The surface we are looking at belongs to a probable glycine cleavage system H protein from Archaea. It is a patch of strands with a short loop, where serines and acidic side chains lie among methionine, alanine and valine. A helical minibinder of 73 residues covers it. The structures and outcomes here are all computed, with no affinity measurement behind them.

Here is the target: MANVKDGLLYNKSHIWAKIEDDKVTIGLSDYAQEQLGDISMVDLNYSGIVGTKVEQAKYSGNDPSSDPVPDISVESSKAVGDIFAPVSGEVVEVNKKLEDSPELVNTDCYGNGWLLKIKASALGAEKGNIMDAAAYKKFLSTL

And here is the starting binder: SEKAVFAYALGLRELAYFAKAYYKETGDIDLMEYVLEKFEELFDNLDESNEYYVIIEAYYQKARKAVEKARAQ

The two are predicted to dock like this:
């Protein structure tokens, strides 16, 4: 089934987080890109997203109960996907390669398909609210 | 056919992205407004039983929200 990369953290919206001190890289999990199908557009507000404040997504059961990152989406012929941040902080980098090469989200979701880098503001308090790879694998089995 | 309607919707979506980029560069909203008008026409004539109804609606709503945001600036 869907590949889950060890060493990452995941939220219920299928966004992975790679934590390197307070710098957190985020992207779509293999499950997420599989559900979306072939990605034809990655709209990350490339000229305006850096400096945007984001908050860790909250959930009621499995459904988001807080807002996604504003003004961005990942799109296929099957769906328009919102991005729900796994950690709170400030966006410090965006993957500009995705503007011309959206298929990287499908072909290299855990690598060159990354979406944003966030300078985390509350990582100590928030890390326990998201799943490690083992917990995420278990979560996927319930879907 | 339902596939032809969807192909048209995909074309409008691509034009919407170009129109948004054009607006950001120039301040000219006219193409964004035009694309929204075409989505409105498409969606008004879209049968709820069309297998692409949900995804076409998602494209339409994104275009509408983009125009609303641009109008507010």
């Amino acid at each position: 089934m869907a590949n889950v990369k060890d060493g990452l953290l995941y939220n219920k919206s299928h966004i992975w987080a790679k934590i390197e001190d307070d710098k957190v890289t985020i992207g779509l999990s293999d499950y997420a890109q599989e559900q979306l199908g072939d990605i034809s557009m990655v709209d990350l507000n490339y000229s305006g997203i850096v400096g945007t404040k984001v908050e860790q997504a909250k959930y009621s059961g499995n459904d988001p109960s807080s807002d996604p990152v504003p003004d961005i989406s990942v799109e296929s012929s099957k769906a328009v996907g919102d991005i729900f941040a796994p950690v709170s902080g400030e966006v410090v980098e965006v993957n500009k390669k995705l503007e011309d090469s959206p298929e990287l989200v499908n072909t290299d979701c855990y690598g060159n398909g990354w979406l944003l880098k966030i300078k985390a503001s509350a990582l100590g308090a928030e890390k326990g609210n998201i799943m490690d790879a083992a917990a995420y694998k278990k979560f996927l089995s319930t879907l | 056919s339902e596939k032809a309607v969807f192909a048209y919707a995909l074309g409008l979506r691509e034009l919407a992205y170009f129109a948004k980029a054009y607006y950001k560069e120039t301040g000219d909203i006219d193409l964004m407004e035009y694309v929204l008008e075409k989505f409105e026409e498409l969606f008004d004539n879209l049968d709820e039983s069309n297998e692409y109804y949900v995804i076409i609606e998602a494209y339409y709503q994104k275009a509408r929200k983009a125009v609303e945001k641009a109008r507010a600036q």

From the binder's first helix, Phe6 rests on target Ser77, Arg13 reaches Ser40 and Glu75, and Tyr17 lies over Met41 and Asp43. From its third helix, Ile55, Ala58 and Tyr59 cover the target from Ser76 to Val80, while Lys62 pairs with Asp43 and Glu75. Each trial modifies the current lead, our best design up to that point.

## Trial 1: Three positions

We begin with p.Phe39Leu, p.Ile55Val and p.Ala58Phe, and the variant is predicted to bind more strongly than the starting design. Position 39, in the second helix, has no lasting target contact either way. Val55 keeps isoleucine's contacts with target Ser77, Lys78 and Ala79, while Phe58 reaches Glu75 as well as Val80.

The binder also shifts. Its Leu10 meets target Ser40, and its Arg13 trades a hydrogen bond to Ser40 for contact with Met41 and a salt bridge to Asp43. Binder Tyr17 leaves Met41, and Lys20 loses its bridge to Asp43. We cannot credit any one substitution, and all three go forward.

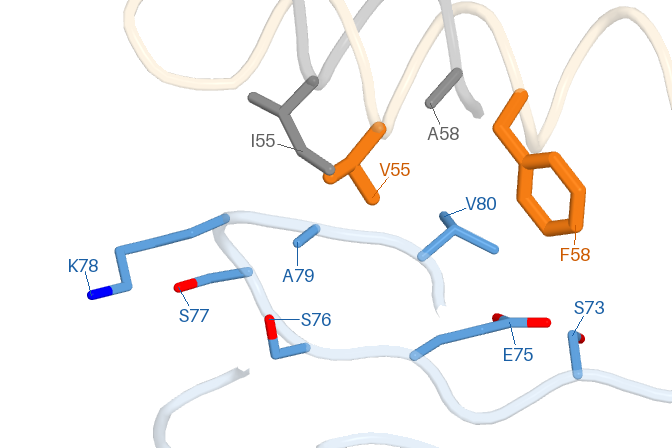
Here are p.Ile55Val and p.Ala58Phe by target Glu75 to Val80, with old side chains gray, new ones orange and target residues blue. These views use one predicted model apiece and draw its polar contacts as dashes; the text follows the consensus of the predictions, so the two can differ.

## Trial 2: Position 58

With p.Phe58Tyr, the predicted hold on the target loosens sharply. Phenylalanine lay against target Glu75 and Val80, but the tyrosine variant cannot be placed reliably. Perhaps the added hydroxyl lacks room or a hydrogen-bonding partner.

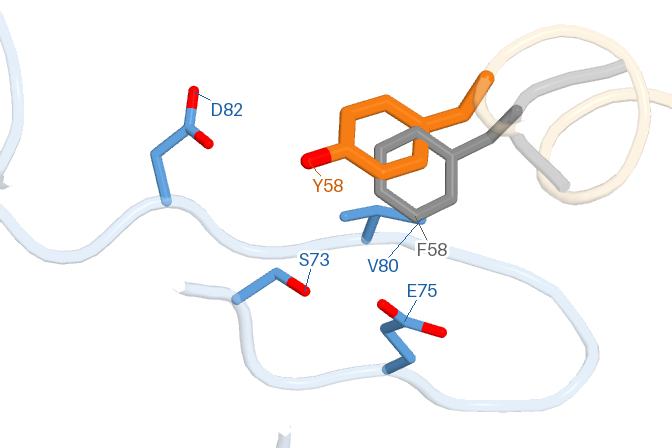
This is p.Phe58Tyr with target Ser73, Glu75, Val80 and Asp82.

## Trial 3: The binder's loop

Checked in silico, p.Tyr52Glu looks like a major downgrade. The loop tyrosine rested on target Ser77, and with glutamate no dependable binding arrangement emerges. A flexible, charged chain may be a poor replacement for a flat ring here.

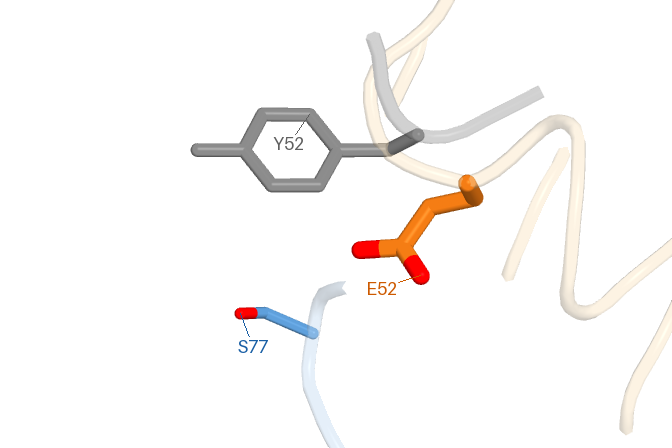
This is p.Tyr52Glu beside target Ser77.

## Trial 4: Position 59

Under p.Tyr59Asn, interaction with the target is expected to be strongly disfavoured. This third-helix tyrosine only grazes target Ser40, Glu75 and Ser76, yet without it the binder's placement becomes uncertain. Such light contacts hardly explain that, though the ring might support the binder's own fold.

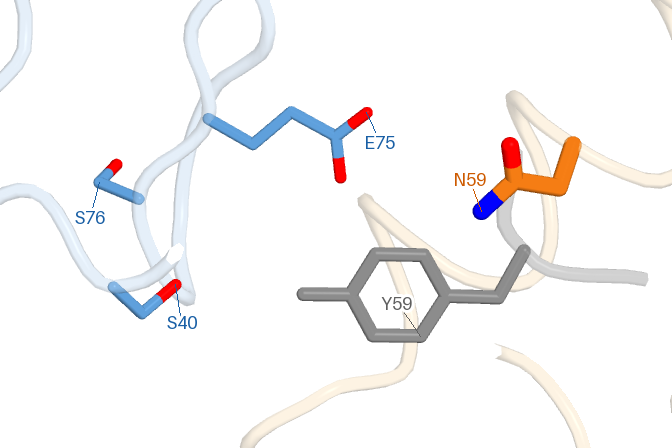
We see p.Tyr59Asn with target Ser40, Glu75 and Ser76.

## Trial 5: Positions 6, 10 and 58

Together, p.Phe6Leu, p.Leu10Phe and p.Phe58Gln seem to diminish predicted affinity. Leu6 and Phe10 only brush target Ser77 and Ser40, where their predecessors sat firmly. Gln58 keeps Val80 and hydrogen-bonds to its backbone, but gives up Glu75.

The binder shifts, and its first helix regains hydrogen bonds to target Ser40 and Asn45 while losing the Arg13 bridge to Asp43, among other exchanges. The new hydrogen bonds apparently do not offset the losses, and we cannot single out a culprit.

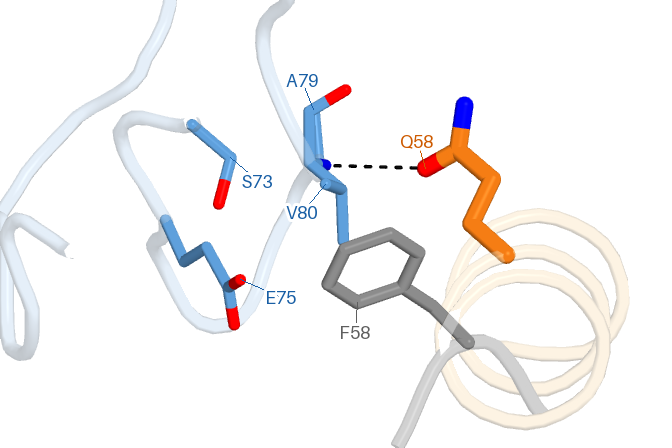
We see p.Phe58Gln with target Ser73, Glu75, Ala79 and Val80.

## Trial 6: Positions 24, 55 and 58

The variant carrying p.Lys24Tyr, p.Val55Ser and p.Phe58Leu is predicted to bind far less strongly than the current lead. Lys24, in the first helix, only skimmed target Asn45 and Ser47, whereas Val55 and Phe58 covered Glu75 and Ser77 to Val80. The new complex is too uncertain to interpret. Shrinking both nonpolar side chains is a plausible cause, but the three effects are entangled.

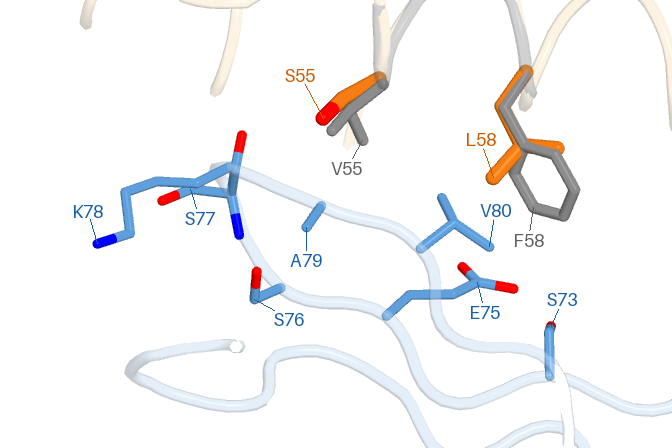
Here p.Val55Ser and p.Phe58Leu are laid onto the earlier design's pose, by target Glu75 to Val80.

## Trial 7: Position 55

With p.Val55Pro, the modelled grip weakens greatly. Valine nestled against target Ser77, Lys78 and Ala79, and the proline variant finds no convincing position. Proline lacks a backbone amide hydrogen and restricts the chain, so it may distort this part of the third helix.

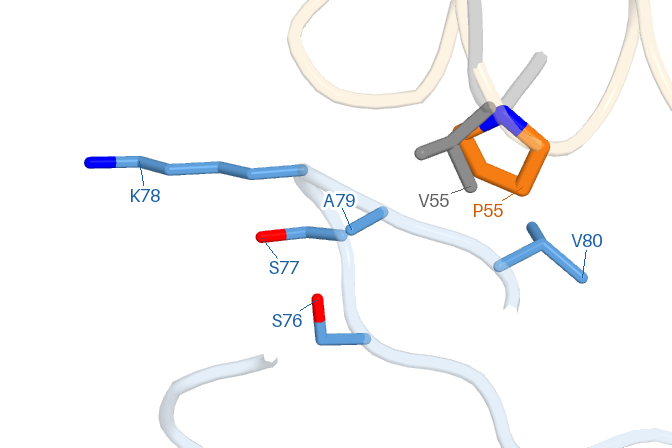
This is p.Val55Pro by target Ser76 to Val80.

## Trial 8: Position 17

In silico, p.Tyr17Glu looks like an upgrade. In the current lead, this first-helix tyrosine touches target Tyr46 and Glu99 and hydrogen-bonds to the latter. Glutamate gives up all of that and sits near the like-charged Asp43. The contacts do not explain the gain, but Glu17 goes forward.

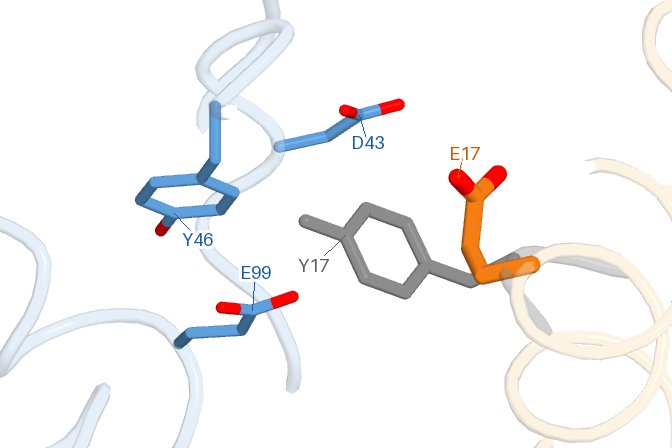
Here is p.Tyr17Glu with target Asp43, Tyr46 and Glu99.

## Trial 9: Position 6

Under p.Phe6Ile, binding is predicted to be heavily disfavoured. Isoleucine still meets target Ser77, but binder Leu10, one helical turn along, loses Ser40. A side chain that branches close to the backbone may seat the helix differently than a flat ring does.

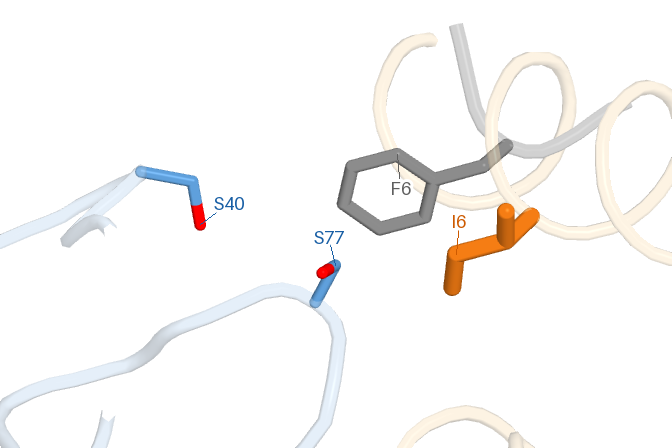
Here is p.Phe6Ile with target Ser40 and Ser77.

## Trial 10: Back to position 17

The substitution p.Glu17Ala seems to leave computed affinity intact. Alanine removes the charge near target Asp43 and only brushes Met41. This suggests that the earlier gain came from removing tyrosine more than from adding glutamate. We keep Glu17.

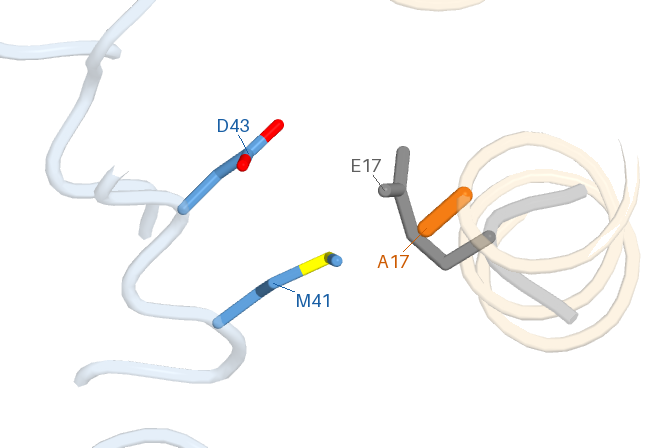
We see p.Glu17Ala with target Met41 and Asp43.

## Trial 11: Position 52

The p.Tyr52His variant is predicted to bind more strongly than the current lead. Like tyrosine, histidine lays a ring against target Ser77, but it also hydrogen-bonds to that residue's backbone. The smaller ring probably puts a nitrogen at a suitable distance, and His52 goes forward.

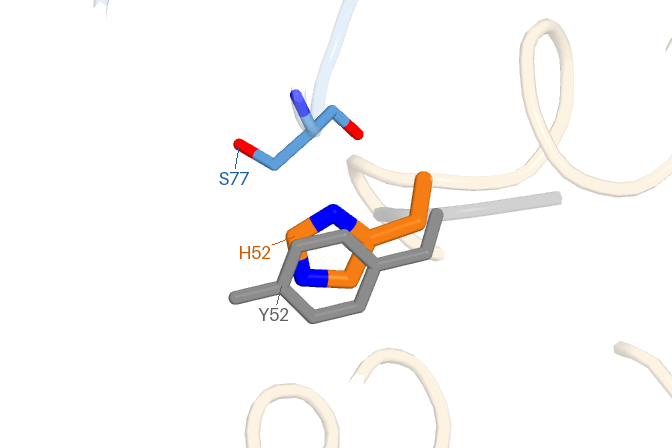
We see p.Tyr52His beside target Ser77.

## Trial 12: Position 51

With p.Glu51Gln, the predicted hold is essentially unchanged. Both versions of this loop residue make only glancing contact with target Ser77 and Lys78. Its charge seems to matter little, even with a lysine nearby, and Glu51 stays.

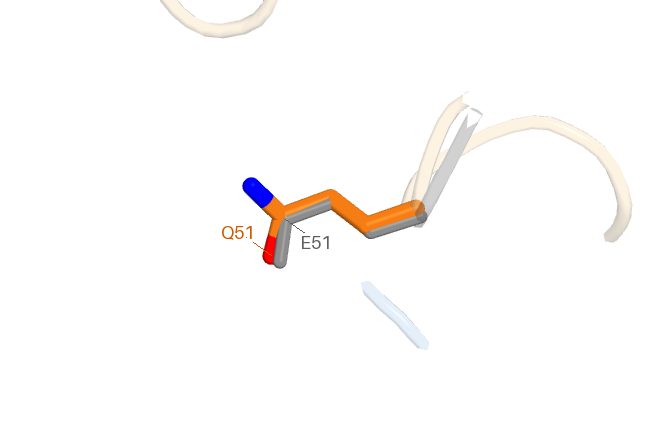
This is p.Glu51Gln, with no target residue close enough to draw.

## Trial 13: Position 14

The calculations make p.Glu14Lys look like an improvement. This first-helix glutamate just reached target Met41, and lysine has no persistent target contact, although binder Glu17 now settles against Met41. The benefit may be indirect, perhaps through a better charge balance opposite an acidic surface. Lys14 joins the current lead.

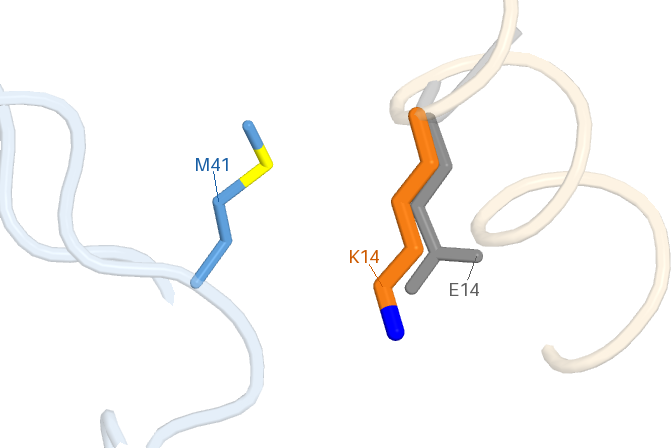
This is p.Glu14Lys with target Met41.

## Trial 14: Position 17 again

Under p.Glu17Val, interaction is expected to be largely unaffected. Valine keeps the contact with target Met41 and removes the charge beside Asp43, while binder Lys62 loses its salt bridge to Asp43. These effects may cancel, or each may be small. Glu17 stays.

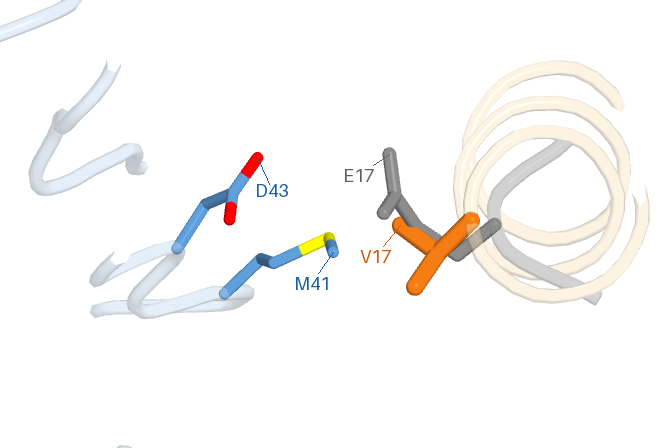
Here is p.Glu17Val with target Met41 and Asp43.

## Trial 15: Back to position 6

The substitution p.Phe6Gly seems to lower predicted affinity. Phenylalanine by now spans target Ser40 and Ser77, and glycine holds on to neither. Isoleucine cost even more in an earlier lead, so shape probably matters here as well as bulk.

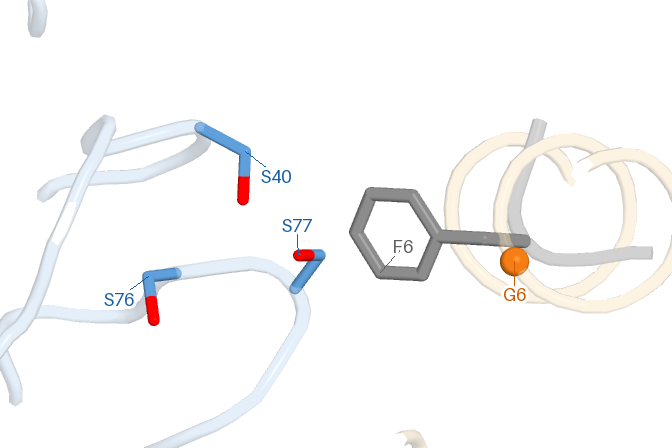
Here is p.Phe6Gly with target Ser40, Ser76 and Ser77.

## Trial 16: The loop again

The p.His52Tyr variant is predicted to bind less strongly than the current lead. The restored tyrosine still rests on target Ser77, but the backbone hydrogen bond disappears. Having made the exchange in both directions, we have better grounds for thinking that this bond contributes.

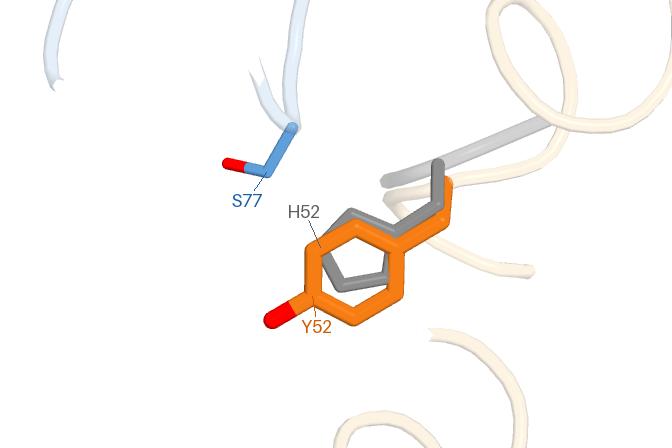
We see p.His52Tyr beside target Ser77.

## Trial 17: Back to position 58

With p.Phe58Met, the computed hold slackens dramatically. Methionine touches target Glu75 and Val80, just as phenylalanine does, so the contacts alone do not explain the drop. Taken with the tyrosine result, it suggests a preference for a rigid, wholly nonpolar ring.

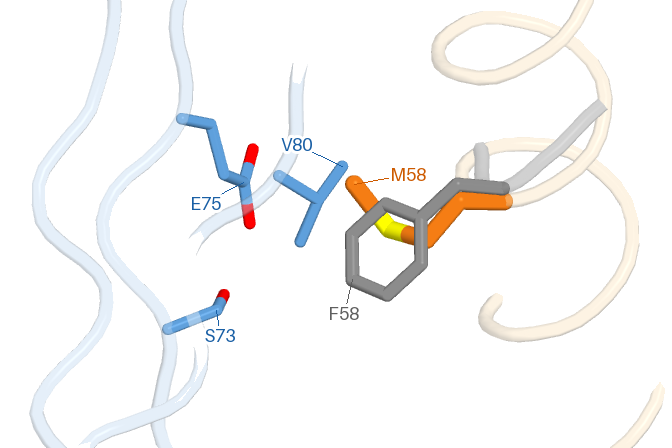
We see p.Phe58Met with target Ser73, Glu75 and Val80.

## Trial 18: Another side chain at 17

In silico, p.Glu17Asn looks like a wash. Asparagine only grazes target Met41 and Asp43, and binder Lys62 again loses its bridge to Asp43. This position appears to tolerate quite varied small and medium side chains, and we keep glutamate.

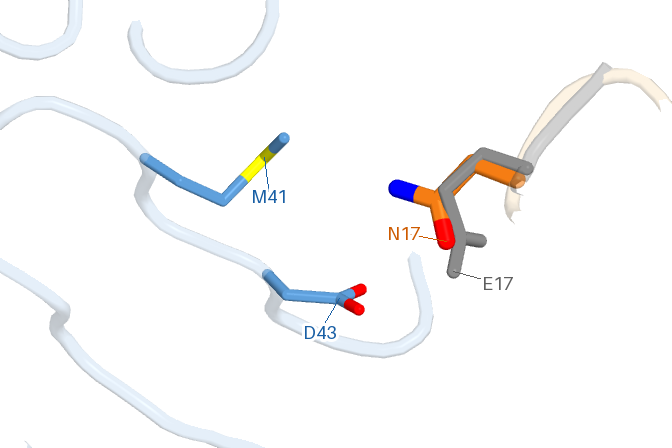
This is p.Glu17Asn with target Met41 and Asp43.

## Trial 19: Position 10

The substitution p.Leu10Met seems to reduce modelled affinity. Methionine keeps the contact with target Ser40, but binder Glu17 comes away from Met41. That contact mattered little in the asparagine trial, so leucine's more compact, less flexible shape may be the better explanation. Leu10 stays.

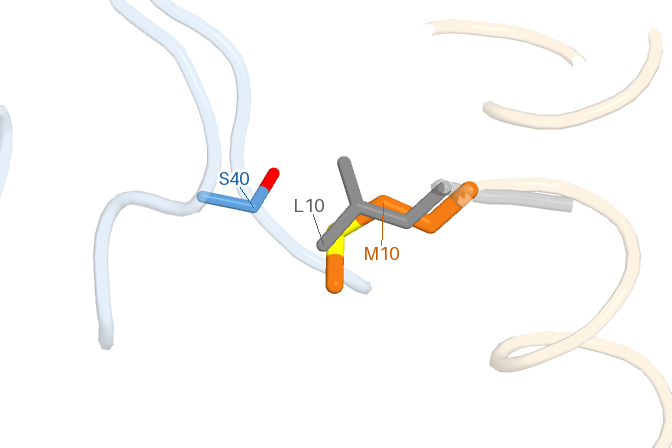
This is p.Leu10Met beside target Ser40.

## What this target wants

The best design comes from trial 13 and carries p.Glu14Lys, p.Tyr17Glu, p.Phe39Leu, p.Tyr52His, p.Ile55Val and p.Ala58Phe. It is predicted to bind far better than the starting design, and its interface is modelled with confidence.

Here is its sequence: SEKAVFAYALGLRKLAEFAKAYYKETGDIDLMEYVLEKLEELFDNLDESNEHYVVIEFYYQKARKAVEKARAQ

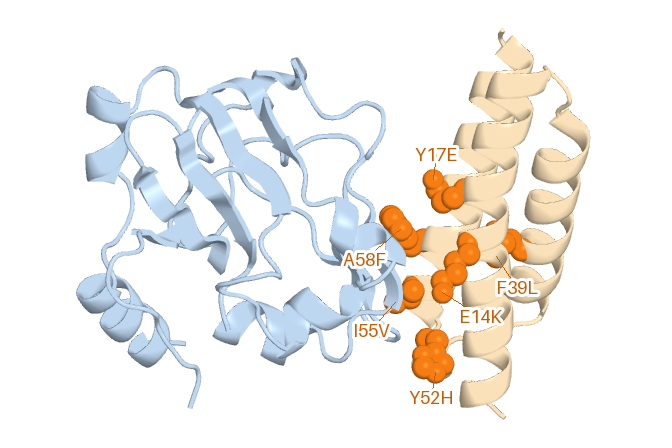
The final complex has the target in pale blue, the binder in pale orange and the side chains that differ from the start as orange spheres.

The predictions favor closely fitted nonpolar side chains on the binder's helices: Phe6 across target Ser40 and Ser77, Leu10 on Ser40, Val55 against Ser77 to Ala79, and Phe58 over Glu75 and Val80. In the loop, they favor His52, a ring that can also hydrogen-bond to the Ser77 backbone. Tyr59 appears worth keeping despite its light contacts.

Binder Arg13 pairs with target Asp43 and Glu75, though it is never varied, and Lys62 adds a bridge to Asp43 that appears dispensable. Lysine is preferred to glutamate at binder position 14. Position 51 accepts glutamate or glutamine, and position 17 accepts glutamate, alanine, valine or asparagine.

The predictions argue against isoleucine or glycine at 6, methionine at 10, tyrosine at 17, glutamate at 52, proline at 55, tyrosine or methionine at 58, and asparagine at 59. On this surface, touching the same target residues is not enough, and the shape of the side chain seems to count.